# A nanobody against a leucine-rich repeat surface

The surface this nanobody covers is made of loops, with exposed tyrosines and tryptophans among lysines, an arginine and acidic residues. It belongs to a leucine-rich repeat domain-containing protein from Oscillospiraceae, and the sequence shown may be one domain of that protein.

Target sequence: MKSKQNFVIENGVLTKYTGPGGDVAIPEGVTKIGGYAFSGCTGLTSVTIPAGVTKIEYWAFKGCTNLTSVTIPAGVTKIGWCAFKGCTGLTSVIIPESITSFGDRSFSDTPWLKSLGDFAAVNGILLKYQGVDRDVTIPAG

Starting nanobody: QVQLVESGGGLVQAGGSLRLSCAASGFTFSRRAMYWYRQAPGKEREWVAAIGLREGDIEYADSVKGRFTISRDNAKNTVYLQMNSLKPEDTAVYYCYVDLDDDYWGQGTQVTVSA

Predicted complex (target, then binder):
Amino acid sequence: MKSKQNFVIENGVLTKYTGPGGDVAIPEGVTKIGGYAFSGCTGLTSVTIPAGVTKIEYWAFKGCTNLTSVTIPAGVTKIGWCAFKGCTGLTSVIIPESITSFGDRSFSDTPWLKSLGDFAAVNGILLKYQGVDRDVTIPAG
Amino acid sequence: QVQLVESGGGLVQAGGSLRLSCAASGFTFSRRAMYWYRQAPGKEREWVAAIGLREGDIEYADSVKGRFTISRDNAKNTVYLQMNSLKPEDTAVYYCYVDLDDDYWGQGTQVTVSA
């Protein structure tokens, strides 16, 4: 089982992971994955996010280059700014229906986002406009 | 209670500069990332800039990169947006934002850039 010594948790918020890479299971009782929590954890290959998590905050997994897949648990409503930016190995993301917004650049530089093509939309939410380098008004629907 | 109060907006000619301020209270400012968004007439609110907790943790929307600079003063609980080389398309209401247990927005400050 996982050791709490590798997790800095304050009032249900995981603020930092200090452990080794590989497969990491975040402890039950965590309700938010805090900003920077796994930032720069280049050895992280998988992460299990417990069902009680409702937010994944800014830069949480920035630069986790060996992370290949992630399942966002039901109950998460928001993916924070740059949360998975630079996860260059991330090819598989499962997005729950509860998501109502994506922070800007939340999946930038991921193969997963590239695989969605131009006008990438998930749950009817536009993640990114990929065909033009300027602001474009996208019709609803 | 969380409050975000923007100031510094106004009318400026294209090519000019403005500095926006957002005074924050009701939370531990130094432990939260801060954001600027804007909303032009008839458009959806869009992200402009973000500043994190560590030196160099700053990002900009492509449309403002190189022209706008975000900064913060943790002693004054204030986040700033220096806007240089302003264009008419920068005309918008500018909002300060923080993500705590809920989304918290300021009331906004109008920036109008004339040709």

All structures and outcomes here are computed by a model, and none is measured. Residues are numbered sequentially along each chain, without an antibody numbering scheme. Each design makes one edit to the incumbent, the best design so far.

At the start, the nanobody's first two binding loops, CDR1 and CDR2, cover the target's Tyr36, Tyr58, Trp59 and Trp81. Its framework residue Trp47 rests against target Trp81, Asp104 and Arg105. The third loop, CDR3, offers aspartates to target Lys32, Lys55 and Lys78.

## Around the target's Trp81

The first design carries Glu59Gln, in CDR2, and is predicted to bind far worse than the starting nanobody. The binder's Glu59 lies against target Trp81 and forms salt bridges, or pairings of opposite charges, with target Lys85 and Arg105. Glutamine has nearly the same shape but no charge, so the charge may matter here. The model cannot place the edited nanobody reliably, however, which leaves no new contacts to check that idea against.

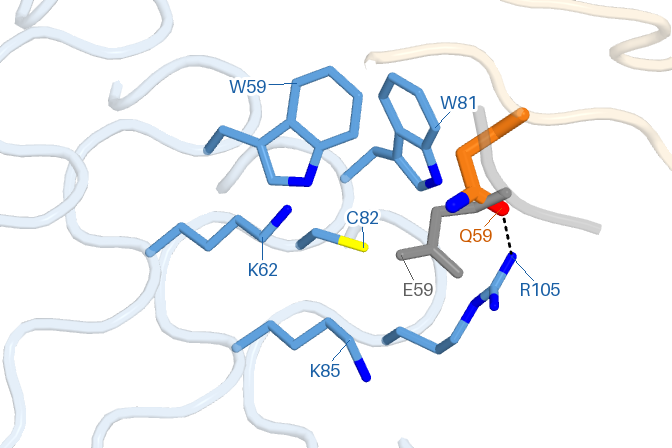
Glu59Gln is shown with the old side chain in gray, the new one in orange and target residues, including Trp81, Lys85 and Arg105, in blue. Only one of the repeated predictions is pictured each time, with dashes for its possible hydrogen bonds; some don't hold up in repeat predictions, and the text doesn't count them.

Tyr35Trp, in CDR1, is predicted to boost binding, and this design becomes the incumbent. The tyrosine touches only target Trp81, whereas the tryptophan reaches target Tyr58 as well. Its larger ring system probably helps by spanning the two aromatic side chains and shielding more nonpolar surface from water. Elsewhere, the backbone of binder Ala33 gains a hydrogen bond to target Tyr58, and binder Glu59 loses its salt bridge with target Lys85.

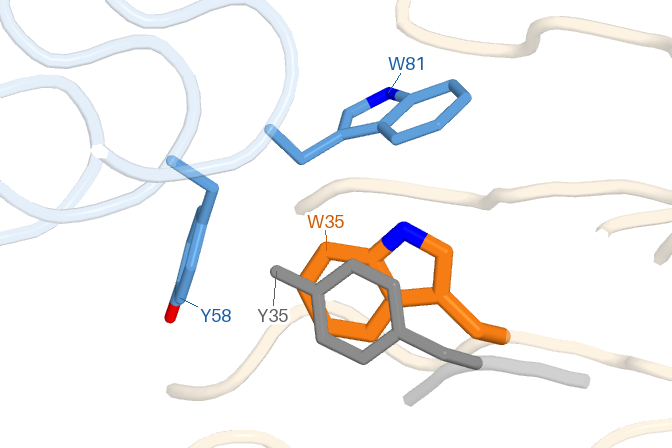
Tyr35Trp is shown beside target Tyr58 and Trp81.

## The aromatic patch from Tyr36 to Trp81

Leu53Val, in CDR2, leaves predicted binding about the same, so the incumbent keeps its leucine. Both residues rest on target Tyr36 and hydrogen-bond to it through the backbone, an interaction that needs no particular side chain. Binder Glu59 loses its salt bridge with target Arg105 at no evident cost, which cautions against blaming the Glu59Gln result on that pairing alone.

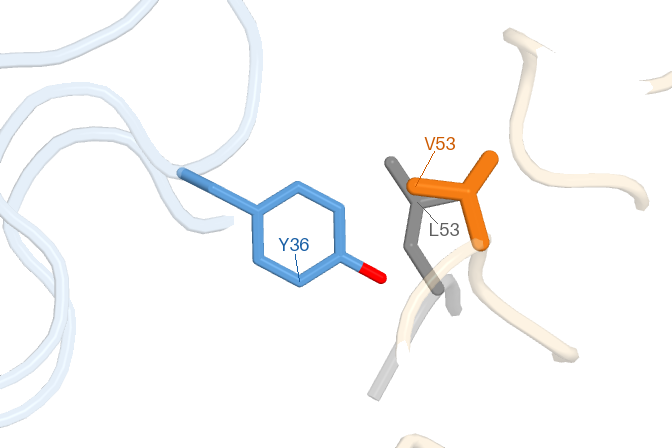
Leu53Val is shown next to target Tyr36.

With Ala50Phe, also in CDR2, the nanobody is predicted to bind far better. The new incumbent therefore carries Tyr35Trp + Ala50Phe. Alanine's methyl group reaches only target Trp81, while the phenyl ring meets target Tyr58, Trp59 and Trp81 together. The likely explanation is that it fills space among these rings with a rigid, nonpolar group.

Some contacts with target Tyr58 disappear in the process: binder Arg32 no longer leans on it or hydrogen-bonds to it, and the backbone hydrogen bond from binder Ala33 is gone. The new packing appears to outweigh these losses.

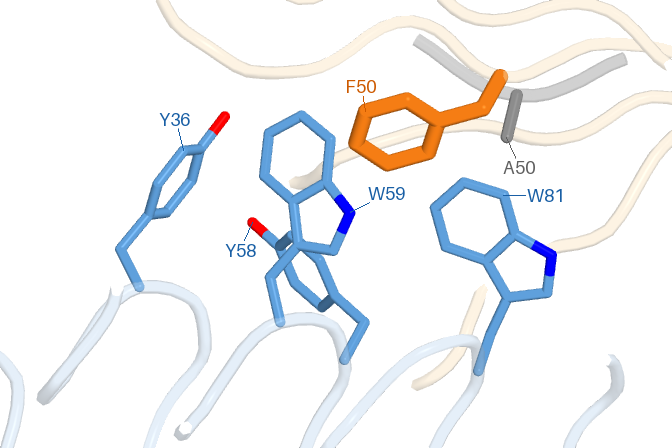
Ala50Phe is shown among target Tyr36, Tyr58, Trp59 and Trp81.

Trp35Tyr restores the original CDR1 residue and is computed to be unfavorable. Tyrosine keeps the contact with target Trp81 but gives up target Tyr58. Binder Leu53 also stops packing against target Tyr36, while binder Glu59 gains a salt bridge with target Lys62. A reversion like this shows whether an earlier edit still contributes after its surroundings change. Trp35 does so alongside the binder's Phe50, and it stays.

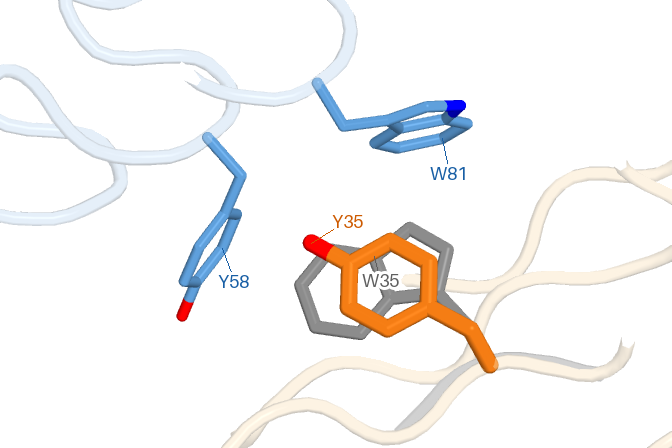
Trp35Tyr is shown with target Tyr58 and Trp81.

## CDR2 against the target's Tyr36 and Trp59

Asp57Leu is predicted to diminish binding relative to the incumbent. The binder's Asp57 sits against target Tyr36 and Trp59 and forms a hydrogen bond with Tyr36. Leucine touches the same rings, but its side chain cannot hydrogen-bond. Packing is also lost between binder Leu53 and target Tyr36, and between binder Trp47 and target Asp104. A position with aromatic neighbors does not necessarily suit a hydrophobic residue, since tyrosine and tryptophan have polar groups too.

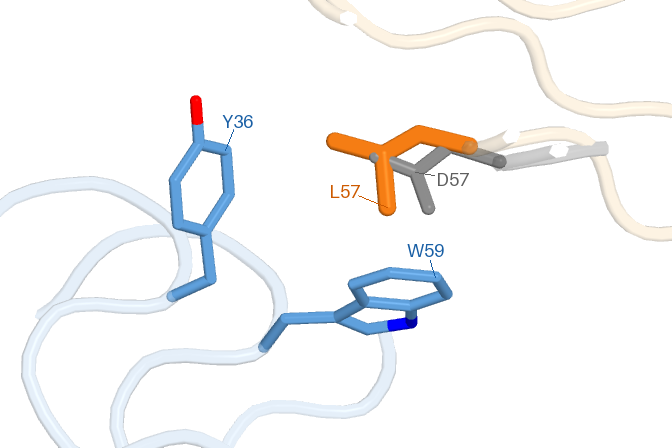
Asp57Leu is shown beside target Tyr36 and Trp59.

Asp57Val, at the same position, makes the nanobody far less likely to bind, by the model. Valine still meets target Tyr36 and Trp59, but the design loses the same contacts as the leucine version, plus the backbone hydrogen bond from binder Leu53 to target Tyr36. Valine branches right next to the backbone and may disturb the loop's shape, which could explain the larger penalty.

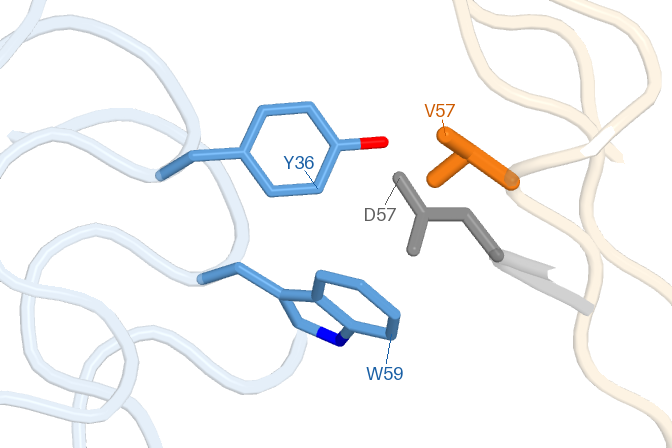
Asp57Val is shown with target Tyr36 and Trp59.

Phe50Met is predicted to destabilize the complex. Methionine touches target Tyr58, Trp59 and Trp81 just as phenylalanine does, so the contacts alone do not explain the difference. One possibility is that a flat, rigid ring fits these neighbors more closely than a flexible chain, which also gives up more freedom of movement on binding.

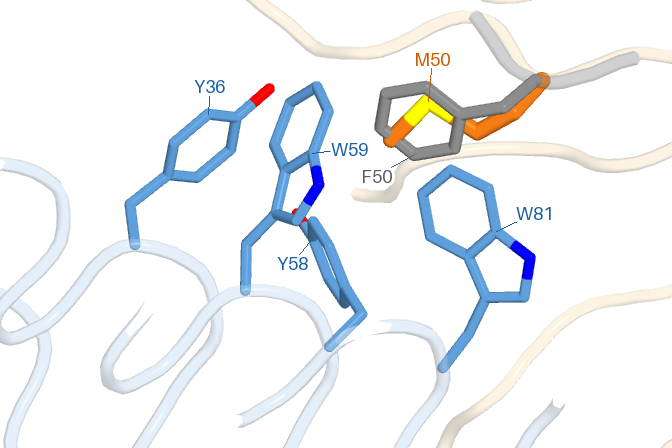
Phe50Met is shown among target Tyr36, Tyr58, Trp59 and Trp81.

## CDR1 against the target's Tyr58

The design with Ala33His is predicted to bind far worse than the incumbent. The binder's Ala33 sets its methyl group against target Tyr58. With histidine there, the model finds no dependable arrangement of the complex. The ring may be too large for the space, although there are no new contacts to confirm this.

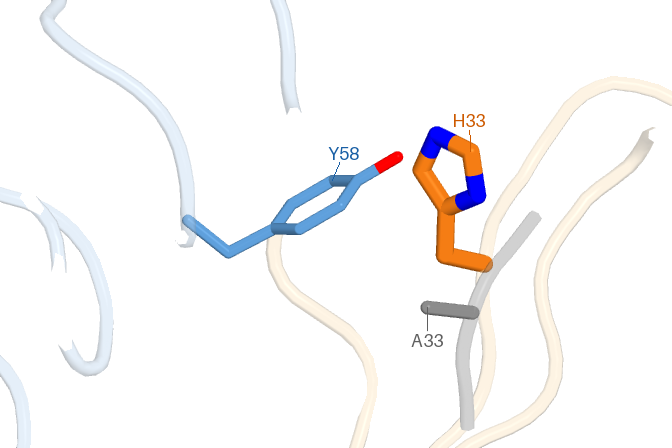
Ala33His is shown next to target Tyr58.

Ala33Asn is computed to be strongly unfavorable. Asparagine stays in contact with target Tyr58 and even adds a hydrogen bond to it, but binder Leu53 loses both its packing and its backbone hydrogen bond with target Tyr36. A plausible reading is that extra bulk at position 33 shifts CDR2 away from its partner. A local gain has to be weighed against changes across the whole interface.

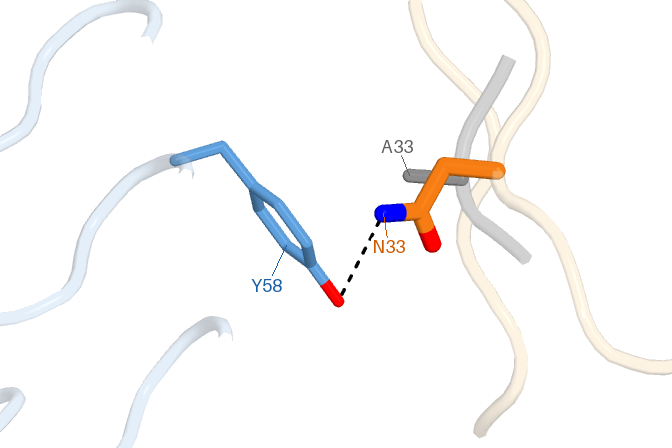
Ala33Asn is shown beside target Tyr58.

## Across the aromatic patch

Glu59Phe, in CDR2, is predicted to diminish binding sharply. In the incumbent, binder Glu59 lies along target Trp59 and Trp81, whereas phenylalanine only grazes Trp81. An aromatic ring placed near tryptophans thus ends up with less contact than the glutamate had. Taken with Glu59Gln, this suggests that the position favors a slender, negatively charged side chain, though no particular salt bridge accounts for the preference.

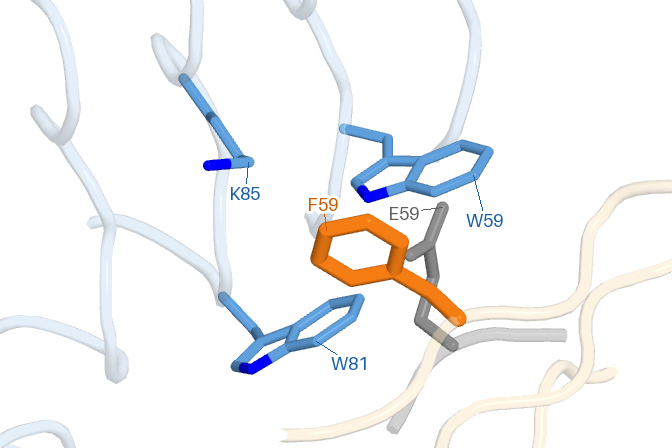
Glu59Phe is shown with target Trp59, Trp81 and Lys85.

Asp57Arg reverses a charge in CDR2, and by the model this design is less likely to bind. Arginine remains against target Tyr36 and Trp59 but does not make the hydrogen bond to Tyr36. Binder Leu53 loses its packing and backbone bond with that tyrosine, and binder Trp47 parts from target Asp104. Leucine, valine and arginine all keep the local packing and lose the aspartate's hydrogen bond, which suggests that this bond helps seat CDR2.

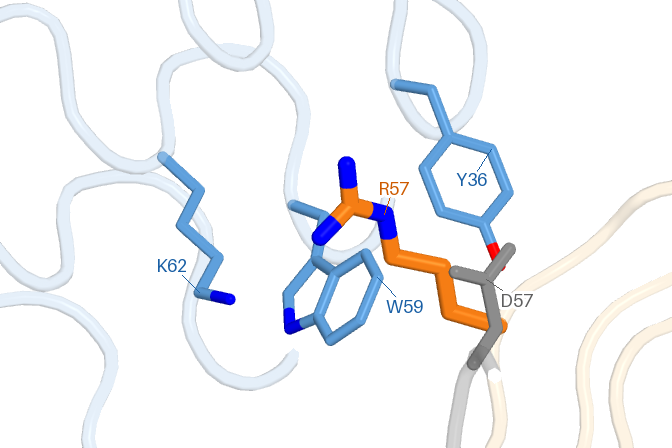
Asp57Arg is shown near target Tyr36, Trp59 and Lys62.

Phe50Tyr adds a hydroxyl to the ring and is predicted to destabilize the complex. Tyrosine retains the packing with target Tyr58, Trp59 and Trp81 and gains hydrogen bonds to target Tyr36 and Trp59. Meanwhile, binder Leu53 loses its backbone bond and packing with target Tyr36. The hydroxyl may displace an existing interaction, and it must also shed water to enter the site, so its new bonds need not bring a net gain.

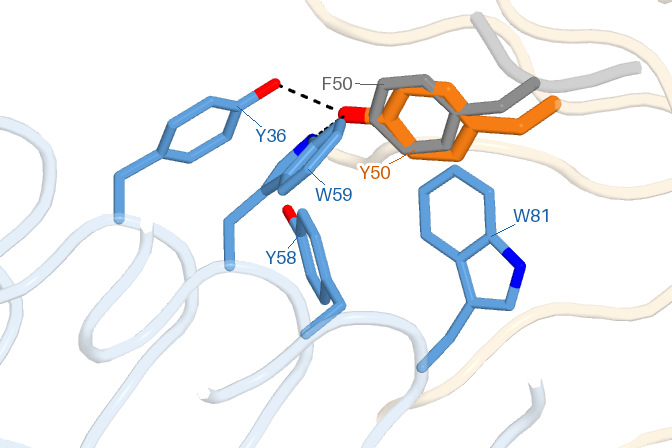
Phe50Tyr is shown among target Tyr36, Tyr58, Trp59 and Trp81.

Ala33Tyr, in CDR1, yields a design that is predicted to bind far worse. Alanine fits against target Tyr58, but with tyrosine the model cannot settle on how the two proteins meet. Histidine, asparagine and tyrosine are all larger and more polar than alanine, and all carry a heavy penalty. Lack of room is the simplest inference, though polarity could contribute.

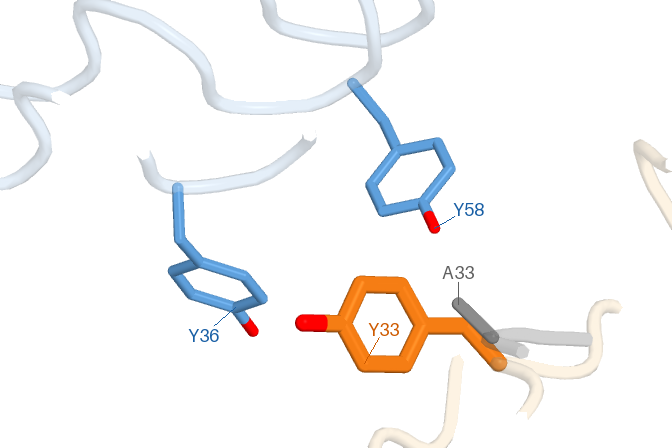
Ala33Tyr is shown with target Tyr36 and Tyr58.

## CDR3 and the target's lysines

Tyr97Ala is computed to be unfavorable. The binder's Tyr97 forms a hydrogen bond with target Lys78, while alanine makes no lasting contact with the target. The tyrosine probably serves to hold a polar group within reach of the lysine, although this edit removes ring and hydroxyl together and cannot separate their roles.

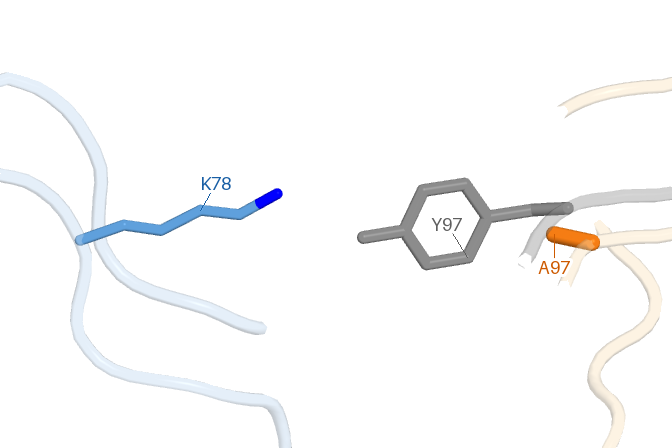
Tyr97Ala is shown beside target Lys78.

Asp99Glu is computed to be roughly neutral, and the incumbent keeps its aspartate. Either acid forms a salt bridge with target Lys55. Binder Asp101 gains a backbone hydrogen bond to the same lysine, with no clear benefit. Lysine is long and flexible, so it can plausibly adjust to a partner that is one carbon longer.

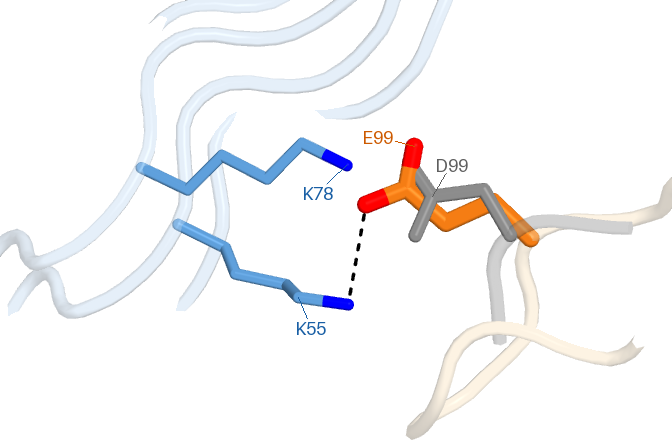
Asp99Glu is shown near target Lys55 and Lys78.

## Between the target's Tyr58 and Trp81

Trp35Met, in CDR1, is predicted to destabilize the complex greatly. Methionine touches target Trp81 but lacks tryptophan's contact with target Tyr58. Tyrosine lacks that contact too and costs less, so its loss cannot be the whole explanation. A broad aromatic face at binder position 35 probably packs more effectively than a thin, flexible chain.

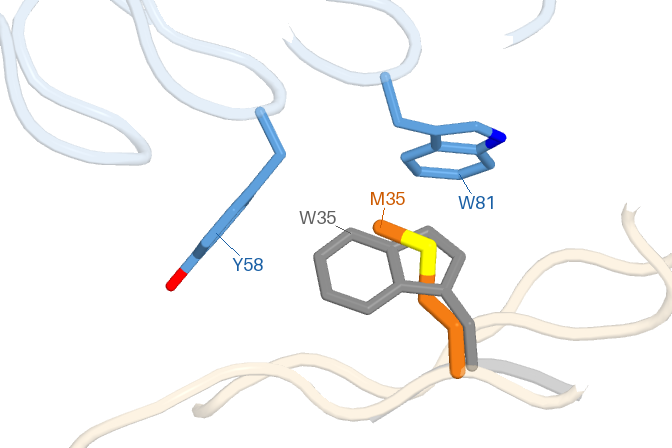
Trp35Met is shown with target Tyr58 and Trp81.

## The whole interface

The best design overall is Tyr35Trp + Ala50Phe. It is predicted to bind far better than the starting nanobody, and the model has moderate confidence in its interface.

Final nanobody: QVQLVESGGGLVQAGGSLRLSCAASGFTFSRRAMWWYRQAPGKEREWVAFIGLREGDIEYADSVKGRFTISRDNAKNTVYLQMNSLKPEDTAVYYCYVDLDDDYWGQGTQVTVSA

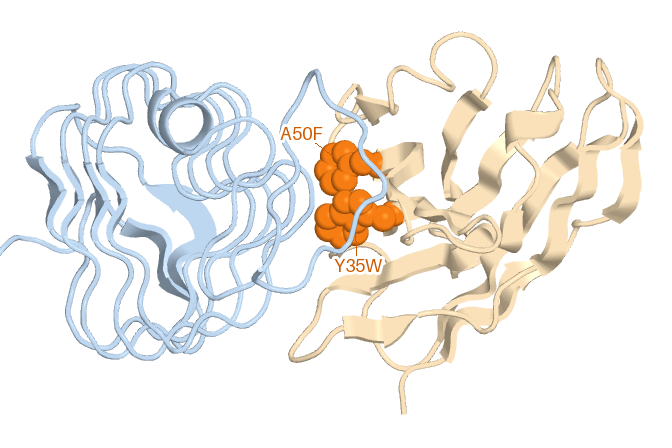
The whole final complex is shown with the target in pale blue, the binder in pale orange and the side chains changed by Tyr35Trp + Ala50Phe as orange spheres.

The predictions favor a binder that covers target Tyr58, Trp59 and Trp81 with large aromatic side chains. Among the residues tried, that means tryptophan at binder position 35, spanning target Tyr58 and Trp81, and phenylalanine at position 50, reaching target Trp59 as well. Methionine and tyrosine are less favorable at both positions. Around this core, the model prefers a binder with a small alanine at 33, a glutamate at 59, and an aspartate at 57 that hydrogen-bonds to target Tyr36. Binder position 53 accepts leucine or valine, both of which keep the backbone bond to that tyrosine.

Toward the target's lysines, the predictions favor keeping binder Tyr97 opposite target Lys78, and they accept either acid at binder position 99 opposite target Lys55. The modelled complex also pairs binder Arg32, Lys43, Asp101 and Asp103 with target Glu57, Asp135, Lys32 and Lys78, respectively, and includes framework contacts from binder Tyr37 and Trp47, but no edit tests these positions.

The changes to avoid in the binder, by these predictions, are added bulk at 33, loss of the acids at 57 and 59, trimming of the aromatic side chains at 35, 50 and 97, and new hydrogen bonds that come at the expense of CDR2's contact with target Tyr36.